The target is a phage tail spike protein from bacteria, or possibly a single domain of one.

Target sequence: RQEIEWIASYLADITTAKPYAPGKFEKKTTSEALKDVLSDTGWEVSEQTEYDGLRTTSWTSYQTRYEVLKQLCTTYKMVLDFYIELSSNTVKGRYVVLK

The site combines a helical surface with neighboring strands and loops, and the binder is a 123-residue nanobody.

Starting sequence: QVQLVESGGGLVQAGGSLRLSCAASGSDLEYNIMGWYRQAPGKERELVAAIDIGGKPNYADSVKGRFTISRDNAKNTVYLQMNSLKPEDTAVYYCNFIAIKRNGNGFSPDQYWGKGTPVTVSS

Modelled complex:
């Protein structure tokens, strides 16, 4: 089975996860913010995620997890990537990178 | 680039039905998530339903049992069958397309939106 089909199927877990109520990330690292957004989605923060200080960002309306991920790209001036780790043709882990 | 064309909106009385369609065209259409969001006047845009390339649907709680999302991968088209419509379903409905592209050793999704199709449900 193609890796990209697995990625597409697993991305639905982010799209359908419980959305965020209005709120903020106050003085968070990239990894801290990303970990929160990915909670309960089955996706994990990649160790490749870079540090760029503490930043604050907020939203005033309900947002999907994916929309908040895109907002993090803007806040930290980084690019969002997704990858899976395979072991013997089995998905061992799902990772998100901000770098 | 992906272009999205919605159709099927309109005016309907409460209890009625509508079927929305959204056709995707362009490049990078092989792997994607398609879906529908809606935005009522003075409210934030919200997820209605999404469906992955394998056909697994997901619905907002407010529409479960009334709305059905489906897709035709050969036509790159997503459908939303809306039954038992209520005045609170009144909104502009937007087609959403998340293209999945390889980026080095990882994948970088790109998100596209349609222009929207208005749905009005009168009481």
């Amino acid at each position: 089975r193609q890796e990209i089909e697995w990625i597409a199927s697993y991305l639905a877990d982010i799209t359908t996860a419980k959305p965020y109520a209005p709120g903020k990330f106050e003085k968070k690292t990239t990894s801290e913010a990303l970990k929160d957004v990915l909670s309960d989605t089955g996706w994990e923060v990649s160790e490749q995620t870079e540090y760029d200080g503490l930043r604050t960002t907020s939203w005033t309306s309900y947002q999907t997890r994916y929309e908040v991920l895109k907002q993090l790209c803007t806040t930290y001036k980084m690019v969002l990537d997704f990858y899976i780790e395979l072991s013997s043709n089995t998905v061992k882990g799902r990772y998100v990178v901000l770098k | 680039q992906v272009q999205l064309v919605e159709s099927g909106g309109g005016l309907v009385q409460a209890g009625g039905s509508l079927r929305l369609s959204c056709a995707a065209s362009g490049s990078d259409l092989e792997y994607n998530i398609m879906g529908w969001y809606r935005q009522a006047p003075g409210k934030e845009r919200e997820l209605v339903a999404a469906i992955d390339i394998g056909g697994k649907p997901n619905y907002a709680d407010s529409v479960k049992g009334r709305f059905t999302i489906s897709r035709d991968n050969a036509k790159n088209t997503v459908y939303l069958q809306m039954n038992s419509l209520k005045p609170e379903d009144t909104a502009v409905y937007y087609c959403n397309f998340i293209a999945i592209k390889r980026n080095g050793n990882g994948f970088s999704p790109d998100q596209y939106w349609g222009k929207g199709t208005p749905v009005t449900v009168s009481s």

Numbering is sequential along each chain and follows no antibody scheme. At the start, all three of the nanobody's binding loops (CDR1, CDR2 and CDR3) meet the helical stretch from target Glu3 to Thr16, and CDR3 also reaches target Tyr66 and the strand at Asp81 and Phe82. Every structure and outcome here is computed, and none has been checked by experiment.

## Positions 33 and 98

What happens when two nanobody isoleucines change through Ile33Val and Ile98Leu? The variant ranks better than the start and becomes the running best. In CDR1, the shorter Val33 keeps target Ala12 but gives up Leu11. In CDR3, Ile98 only grazed the target, whereas Leu98 rests against its Leu11 and Tyr66. Leucine branches farther from the backbone, which may suit this hydrophobic patch.

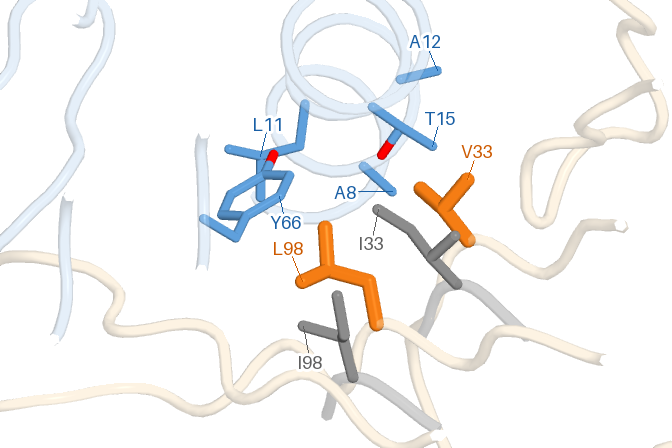
Ile33Val and Ile98Leu near target Leu11, Ala12 and Tyr66, with old side chains in gray, new ones in orange and target residues in blue. Only one of the repeated predictions is pictured each time, with dashes for its possible hydrogen bonds; the discussion ignores those that don't recur across predictions.

## Positions 32 and 108

How do Asn32Tyr in CDR1 and Ser108Asn in CDR3 fare? They rank worse and are dropped. Ser108 made a hydrogen bond to the backbone of target Leu80, while Asn108 only skims that area. Tyr32 finds no lasting partner to compensate.

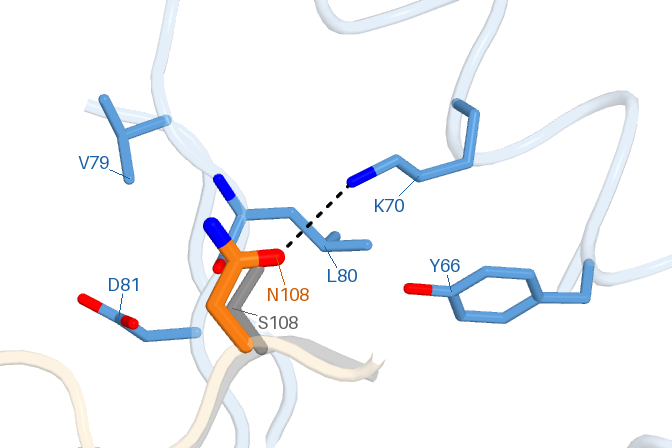
Ser108Asn beside target Val79, Leu80 and Asp81.

## Positions 98 and 110

What do Leu98Phe and Asp110Ser do in CDR3? The pair is computed to be unfavorable, so the running best stands. Phe98 keeps target Tyr66 but trades Leu11 for Thr15. Neutral Ser110 cannot replace the salt bridge from Asp110 to target Lys70. Either loss could matter.

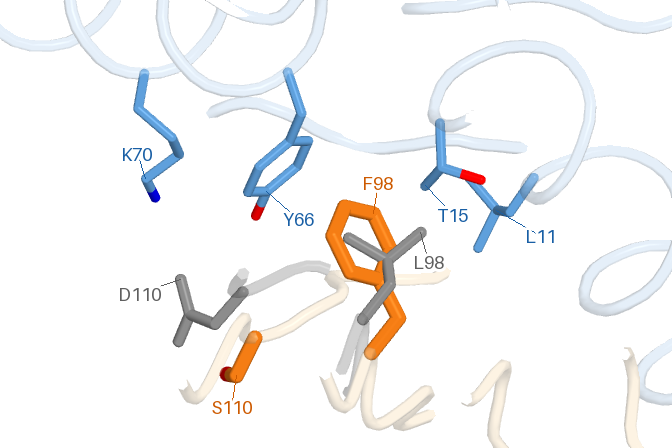
Leu98Phe and Asp110Ser with target Leu11, Thr15, Tyr66 and Lys70.

## Positions 58, 100, 107 and 109

What about Asn58Lys in CDR2 with Ile100Val, Phe107Tyr and Pro109Ala in CDR3? This variant is far more likely to bind, by the model, and all four substitutions carry forward.

Like the phenylalanine before it, Tyr107 lies against target Glu3, Ile4 and Ile7 and pairs its backbone with that of Phe82. It adds a hydrogen bond to target Glu3 and, through its backbone, another to Asp81. Lys58 adds hydrogen bonds to an existing contact with target Thr16. Ala109 gives up proline's contacts with target Leu11 and Phe82 but makes a backbone hydrogen bond to Tyr66, while Val100 keeps isoleucine's partners. The new polar contacts plausibly help, though no one substitution can take the credit.

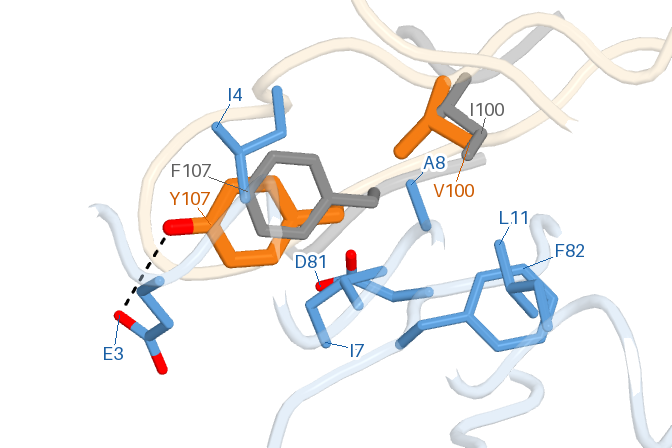
Phe107Tyr and Ile100Val among target Glu3, Ile4, Ile7, Ala8 and Leu11.

## Positions 32 and 107

Do Asn32Leu and Tyr107Trp change the ranking? The variant ranks far worse and is set aside. Leu32 settles against target Ala8, but Trp107, while covering the same residues as tyrosine, loses the hydrogen bond to target Glu3. The bond from nanobody Asp52 to target Ser9 also disappears, suggesting a disturbed fit along the helix.

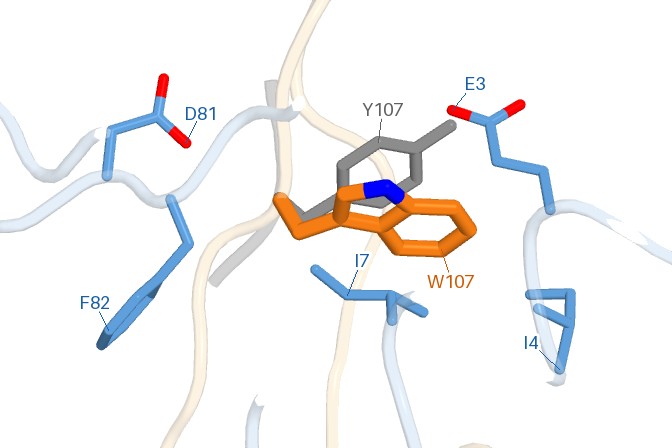
Tyr107Trp next to target Glu3, Ile4 and Ile7.

## Positions 103 and 111

How does CDR3 take Asn103Arg and Gln111Met? Together they are computed to be favorable, giving a new running best. Asn103 hardly reached target Asp81. The longer, positively charged Arg103 forms a salt bridge with it, leans on target Val79 and hydrogen-bonds to the backbone of Leu80. Met111 keeps glutamine's contact with target Tyr66 and adds Thr15, so both charge pairing and nonpolar contact may contribute.

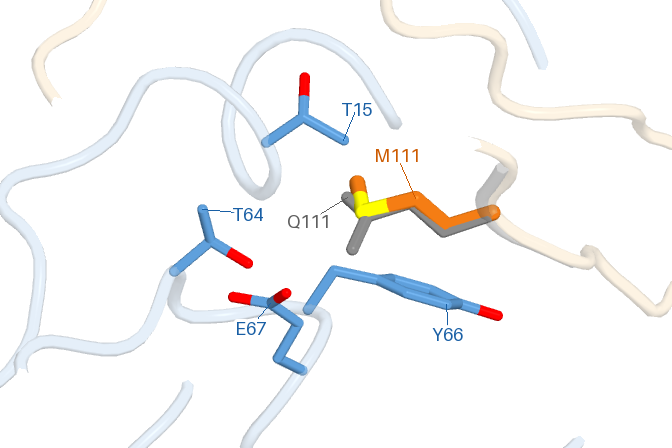
Gln111Met near target Thr15, Thr64, Tyr66 and Glu67.

## Positions 103 and 107

What follows from Arg103Asn with Tyr107Glu? By the model, the nanobody is less likely to bind, and neither is kept. Asn103 loses all of arginine's contacts with the target strand. Glu107 still touches target Ile4 and Ile7, but loses the bonds to Glu3 and Phe82 and brings a negative charge close to Asp81, where repulsion is likely.

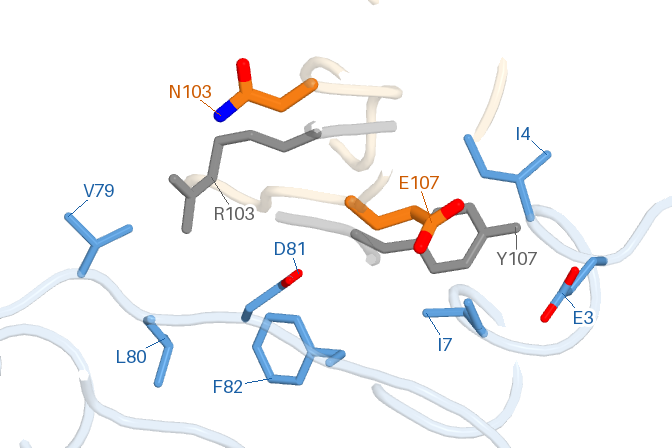
Tyr107Glu and Arg103Asn with target Glu3, Ile7, Leu80, Asp81 and Phe82.

## Positions 98 and 110 again

Where do Leu98Val and Asp110Gln lead? They rank far worse and are discarded. The nanobody adopts a different pose, with Val98 meeting target Ala8 in place of Leu11, Thr15 and Tyr66. Gln110 hydrogen-bonds to target Asp81 and the Leu80 backbone, and the Lys70 salt bridge is gone. One or both of the old side chains may help set the orientation.

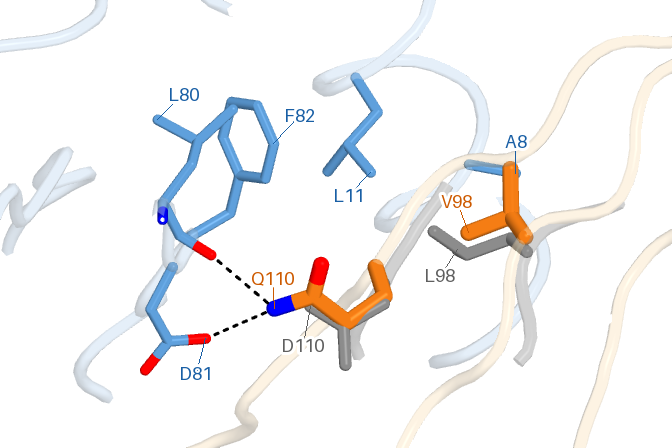
Leu98Val and Asp110Gln near target Ala8, Leu11, Leu80 and Asp81, with the old binder laid onto the new pose.

## Positions 58 and 100

What if Lys58Asn and Val100Ile restore two starting residues? The result is computed to be strongly unfavorable, so Lys58 and Val100 stay. Asn58 touches target Thr16 without lysine's hydrogen bond, and Ile100 has the same partners as valine. Elsewhere, nanobody Met111 loses target Thr15 and nanobody Trp113 loses its bond to target Glu67. These modest differences do not fully explain so large a drop.

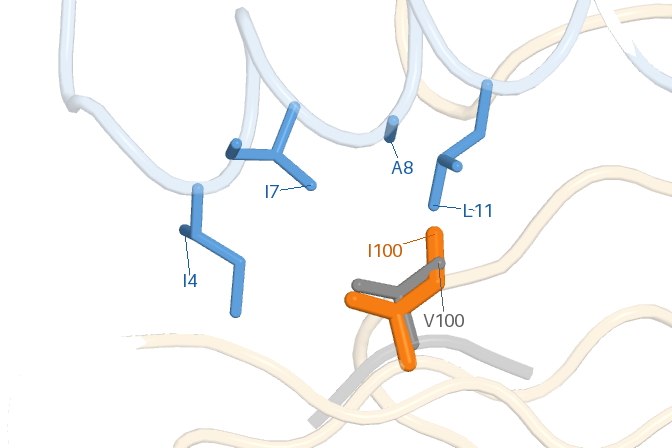
Val100Ile beside target Ile4, Ile7, Ala8 and Leu11.

## Positions 98 and 107

Can leucine and tyrosine trade places, as in Leu98Tyr and Tyr107Leu? The swap makes binding much less likely, by the model, and is not adopted. Both newcomers cover the same target residues as their predecessors, but Leu107 has no hydroxyl to offer target Glu3. Nanobody Val100 also loses target Leu11, and the salt bridge from Arg103 to target Asp81 breaks, hinting that the loop sits less well.

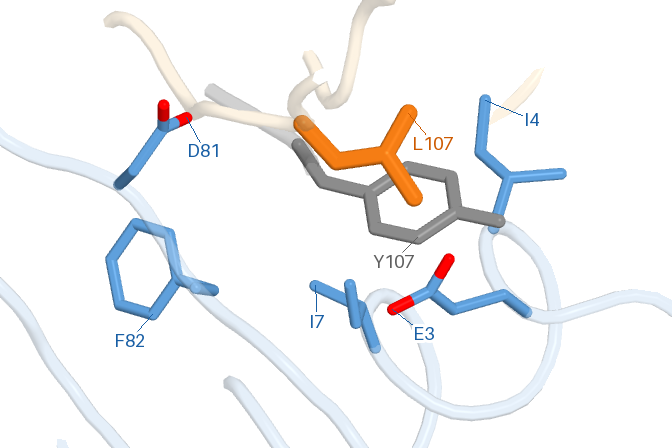
Tyr107Leu with target Glu3, Ile4, Ile7, Asp81 and Phe82.

## Positions 33, 52, 107 and 109

What comes of altering all three loops with Val33Ala, Asp52Met, Tyr107Ile and Ala109Tyr? The variant ranks far worse, leaving the running best in place. The model cannot position it reliably, so its contacts are unknown. Plausible causes include removing the side chains that hydrogen-bond to target Ser9 and Glu3, and putting a large ring where alanine sat against target Tyr66.

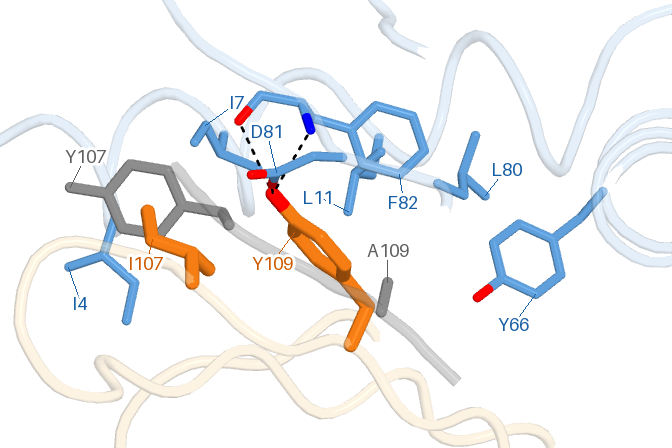
Tyr107Ile and Ala109Tyr with target Ile4, Ile7, Tyr66 and Phe82.

## Positions 32 and 106

How do Asn32Ser and Gly106Tyr compare with the running best? They rank better, and both carry forward. Ser32, like asparagine, only brushes target Ala8. In CDR3, where glycine had no side chain to offer, Tyr106 lies across target Asp81, Tyr83, Val97 and Lys99 and hydrogen-bonds to Gln48 and Lys99. A ring with a polar tip seems suited to this mixed surface. Position 32 may contribute too, since neighboring Val33 gains target Leu11 and Thr15. Some hydrogen bonds are lost, including that from Lys58 to target Thr16.

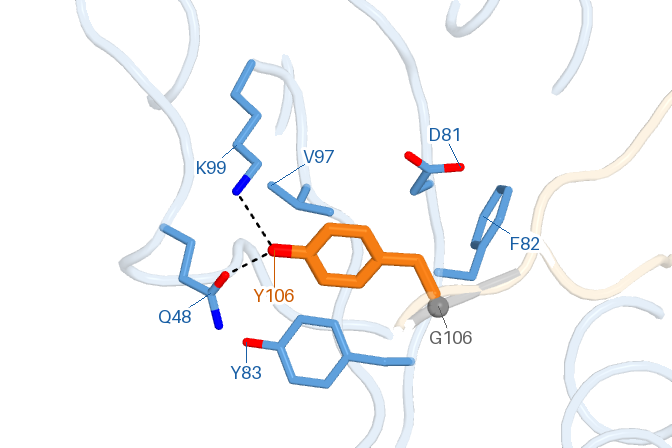
Gly106Tyr among target Gln48, Asp81, Tyr83, Val97 and Lys99.

## Positions 53, 98, 101 and 108

What is the effect of Ile53Leu, Leu98Met, Lys101Ile and Ser108Arg? The set is computed to be highly unfavorable and is dropped. In CDR2, position 53 moves from target Ala8 and Ser9 to Glu5, while Ile101 in CDR3 makes no stable contact. Met98 adds target Thr15 and Arg108 pairs with target Asp81, but framework Arg45 loses its salt bridge to target Glu67. Local gains may be outweighed by losses elsewhere.

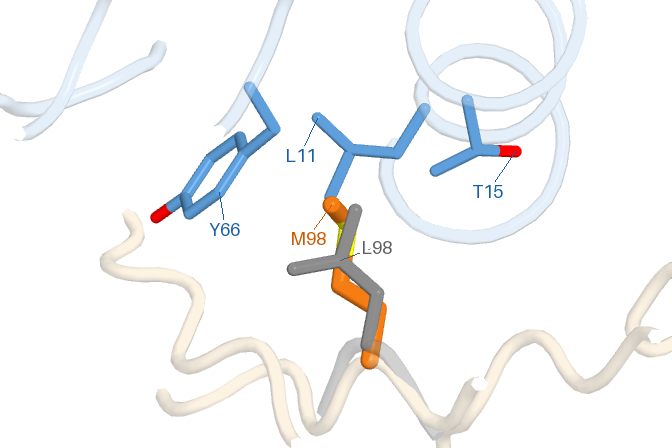
Leu98Met beside target Leu11, Thr15 and Tyr66.

## Positions 53 and 107

How does the site respond to Ile53Thr and Tyr107Val? This variant is far less likely to bind, by the model, and goes no further. Thr53 scarcely reaches target Ala8, where isoleucine covered Ala8 and Ser9. Val107 retains target Ile7 and the backbone pairing with Phe82 but loses Glu3 and Ile4. Both smaller side chains leave part of the helix uncovered.

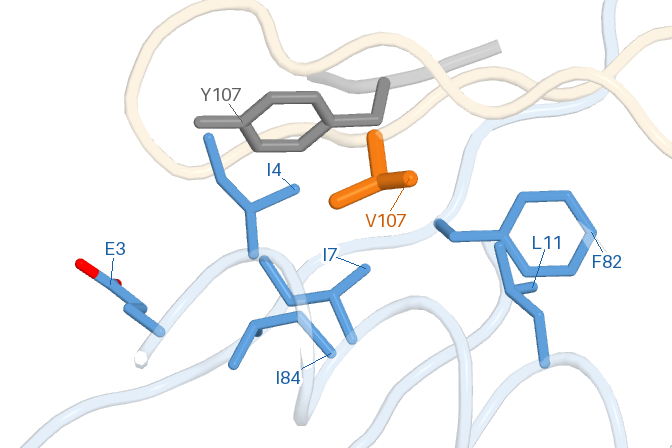
Tyr107Val near target Glu3, Ile4, Ile7 and Phe82.

## Positions 98 and 106

What do Leu98Lys and Tyr106Trp bring? They rank much worse, and neither stays. Lys98 leaves target Leu11 and Tyr66 for Thr15, as might be expected of a charge placed at a hydrophobic patch. Trp106 spreads over more of the target than tyrosine did, but lacks the hydrogen bonds to target Gln48 and Lys99.

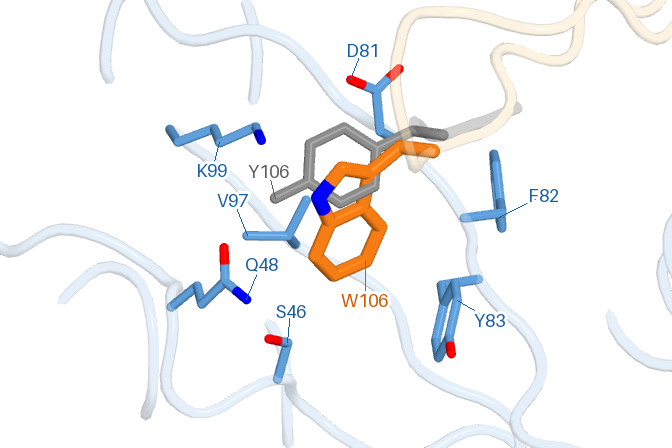
Tyr106Trp with target Ser46, Gln48, Tyr83, Val97 and Lys99.

## Positions 52 and 103

What if Asp52Thr and Arg103Ser remove two charges? The change is computed to be strongly unfavorable and is not kept. Thr52 in CDR2 still touches target Ser9 but no longer hydrogen-bonds to it. The short Ser103 loses both the salt bridge to target Asp81 and the bond to the Leu80 backbone. These losses may contribute in this particular sequence.

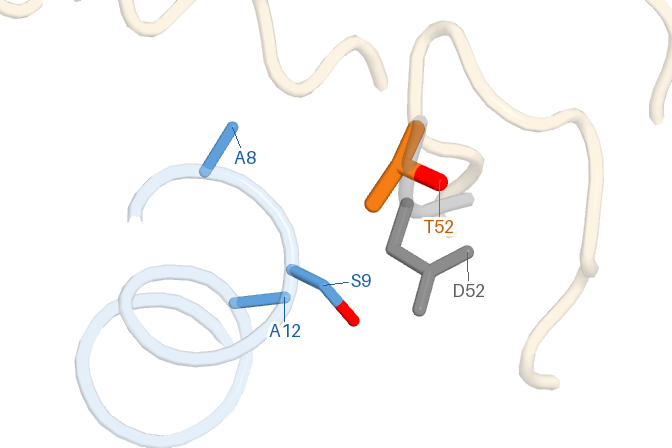
Asp52Thr next to target Ala8, Ser9 and Ala12.

## Positions 31 and 98

How do two arginines, Tyr31Arg and Leu98Arg, fare? By the model, binding becomes far less likely, so the running best holds. The pose shifts, and Arg31 in CDR1 gives up tyrosine's contacts with target Ile4 and Glu5. Arg98 touches target Leu11 and Ala12 and bonds to the Ala8 backbone, but no longer reaches Tyr66.

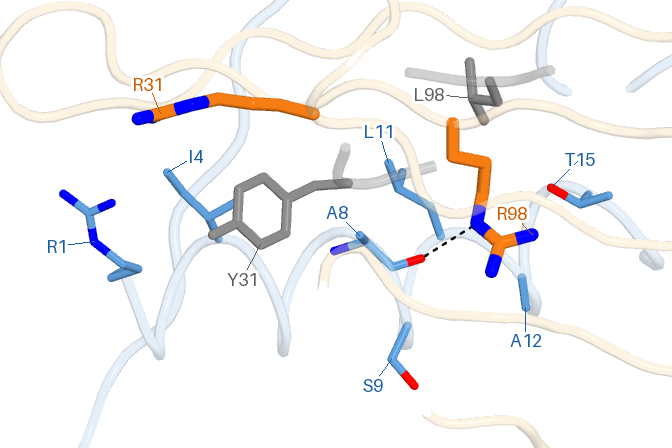
Leu98Arg and Tyr31Arg near target Arg1, Ile4, Ala8, Leu11 and Ala12.

## Positions 52, 58, 103 and 106

What happens when Asp52Thr and Arg103Ser come with Lys58Asn and Tyr106Gly? The variant ranks about level with the running best, which is retained. Thr52 and Ser103 again lose their polar bonds, Gly106 gives up tyrosine's whole patch, and Asn58 still touches target Thr16. Nanobody Tyr107 also loses its bond to target Glu3, while Val100 and Met111 gain target Leu11 and Glu67, respectively. The contacts do not explain why these four substitutions are tolerated when two of them alone rank far worse.

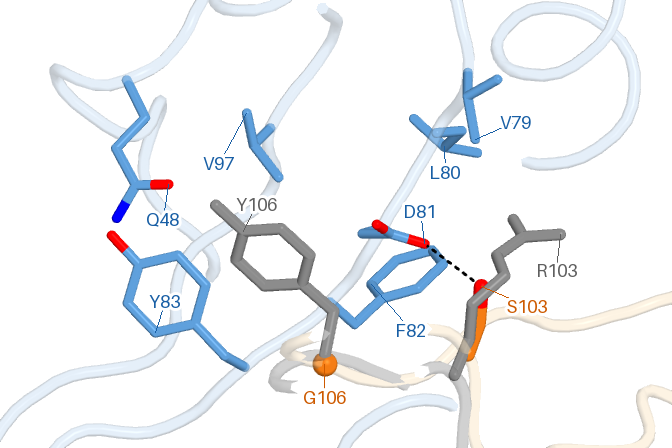
Tyr106Gly and Arg103Ser with target Gln48, Leu80, Asp81, Tyr83 and Val97.

## What the predictions favor

The best design overall carries Asn32Ser, Ile33Val, Asn58Lys, Ile98Leu, Ile100Val, Asn103Arg, Gly106Tyr, Phe107Tyr, Pro109Ala and Gln111Met. It ranks far better than the start, and its interface is predicted with confidence.

Final sequence: QVQLVESGGGLVQAGGSLRLSCAASGSDLEYSVMGWYRQAPGKERELVAAIDIGGKPKYADSVKGRFTISRDNAKNTVYLQMNSLKPEDTAVYYCNFLAVKRRGNYYSADMYWGKGTPVTVSS

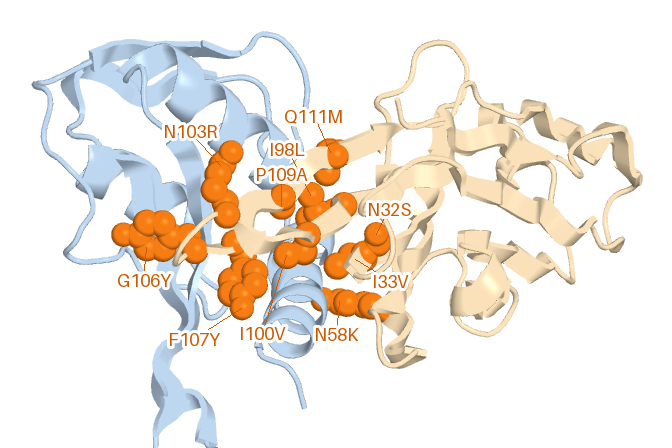
The final complex, with the target in pale blue, the binder in pale orange and side chains that differ from the start as orange spheres.

The predictions favor an interface carried mainly by CDR3. The most consistent preferences are leucine at 98, spanning target Leu11 and Tyr66, and tyrosine at 107, covering target Ile4 and Ile7 while bonding to Glu3. Every variant that replaces either ranks worse, though always alongside other substitutions. Around them, the favored design sets nonpolar Val33, Ile53, Val100, Ala109 and Met111, along with Tyr31, against the target's helices.

Toward the edges, it pairs Asp52 with target Ser9, Lys58 with target Thr16, Arg103 with target Asp81, and Tyr106 with target Gln48 and Lys99. Their value appears to depend on context, since all four can be replaced together with little computed change.

The predictions argue against charges at nanobody positions 98 and 107, against shrinking or enlarging those side chains, and against giving up Asp110. They favor a close hydrophobic fit on the helices, bordered by side chains that match the target's polar groups.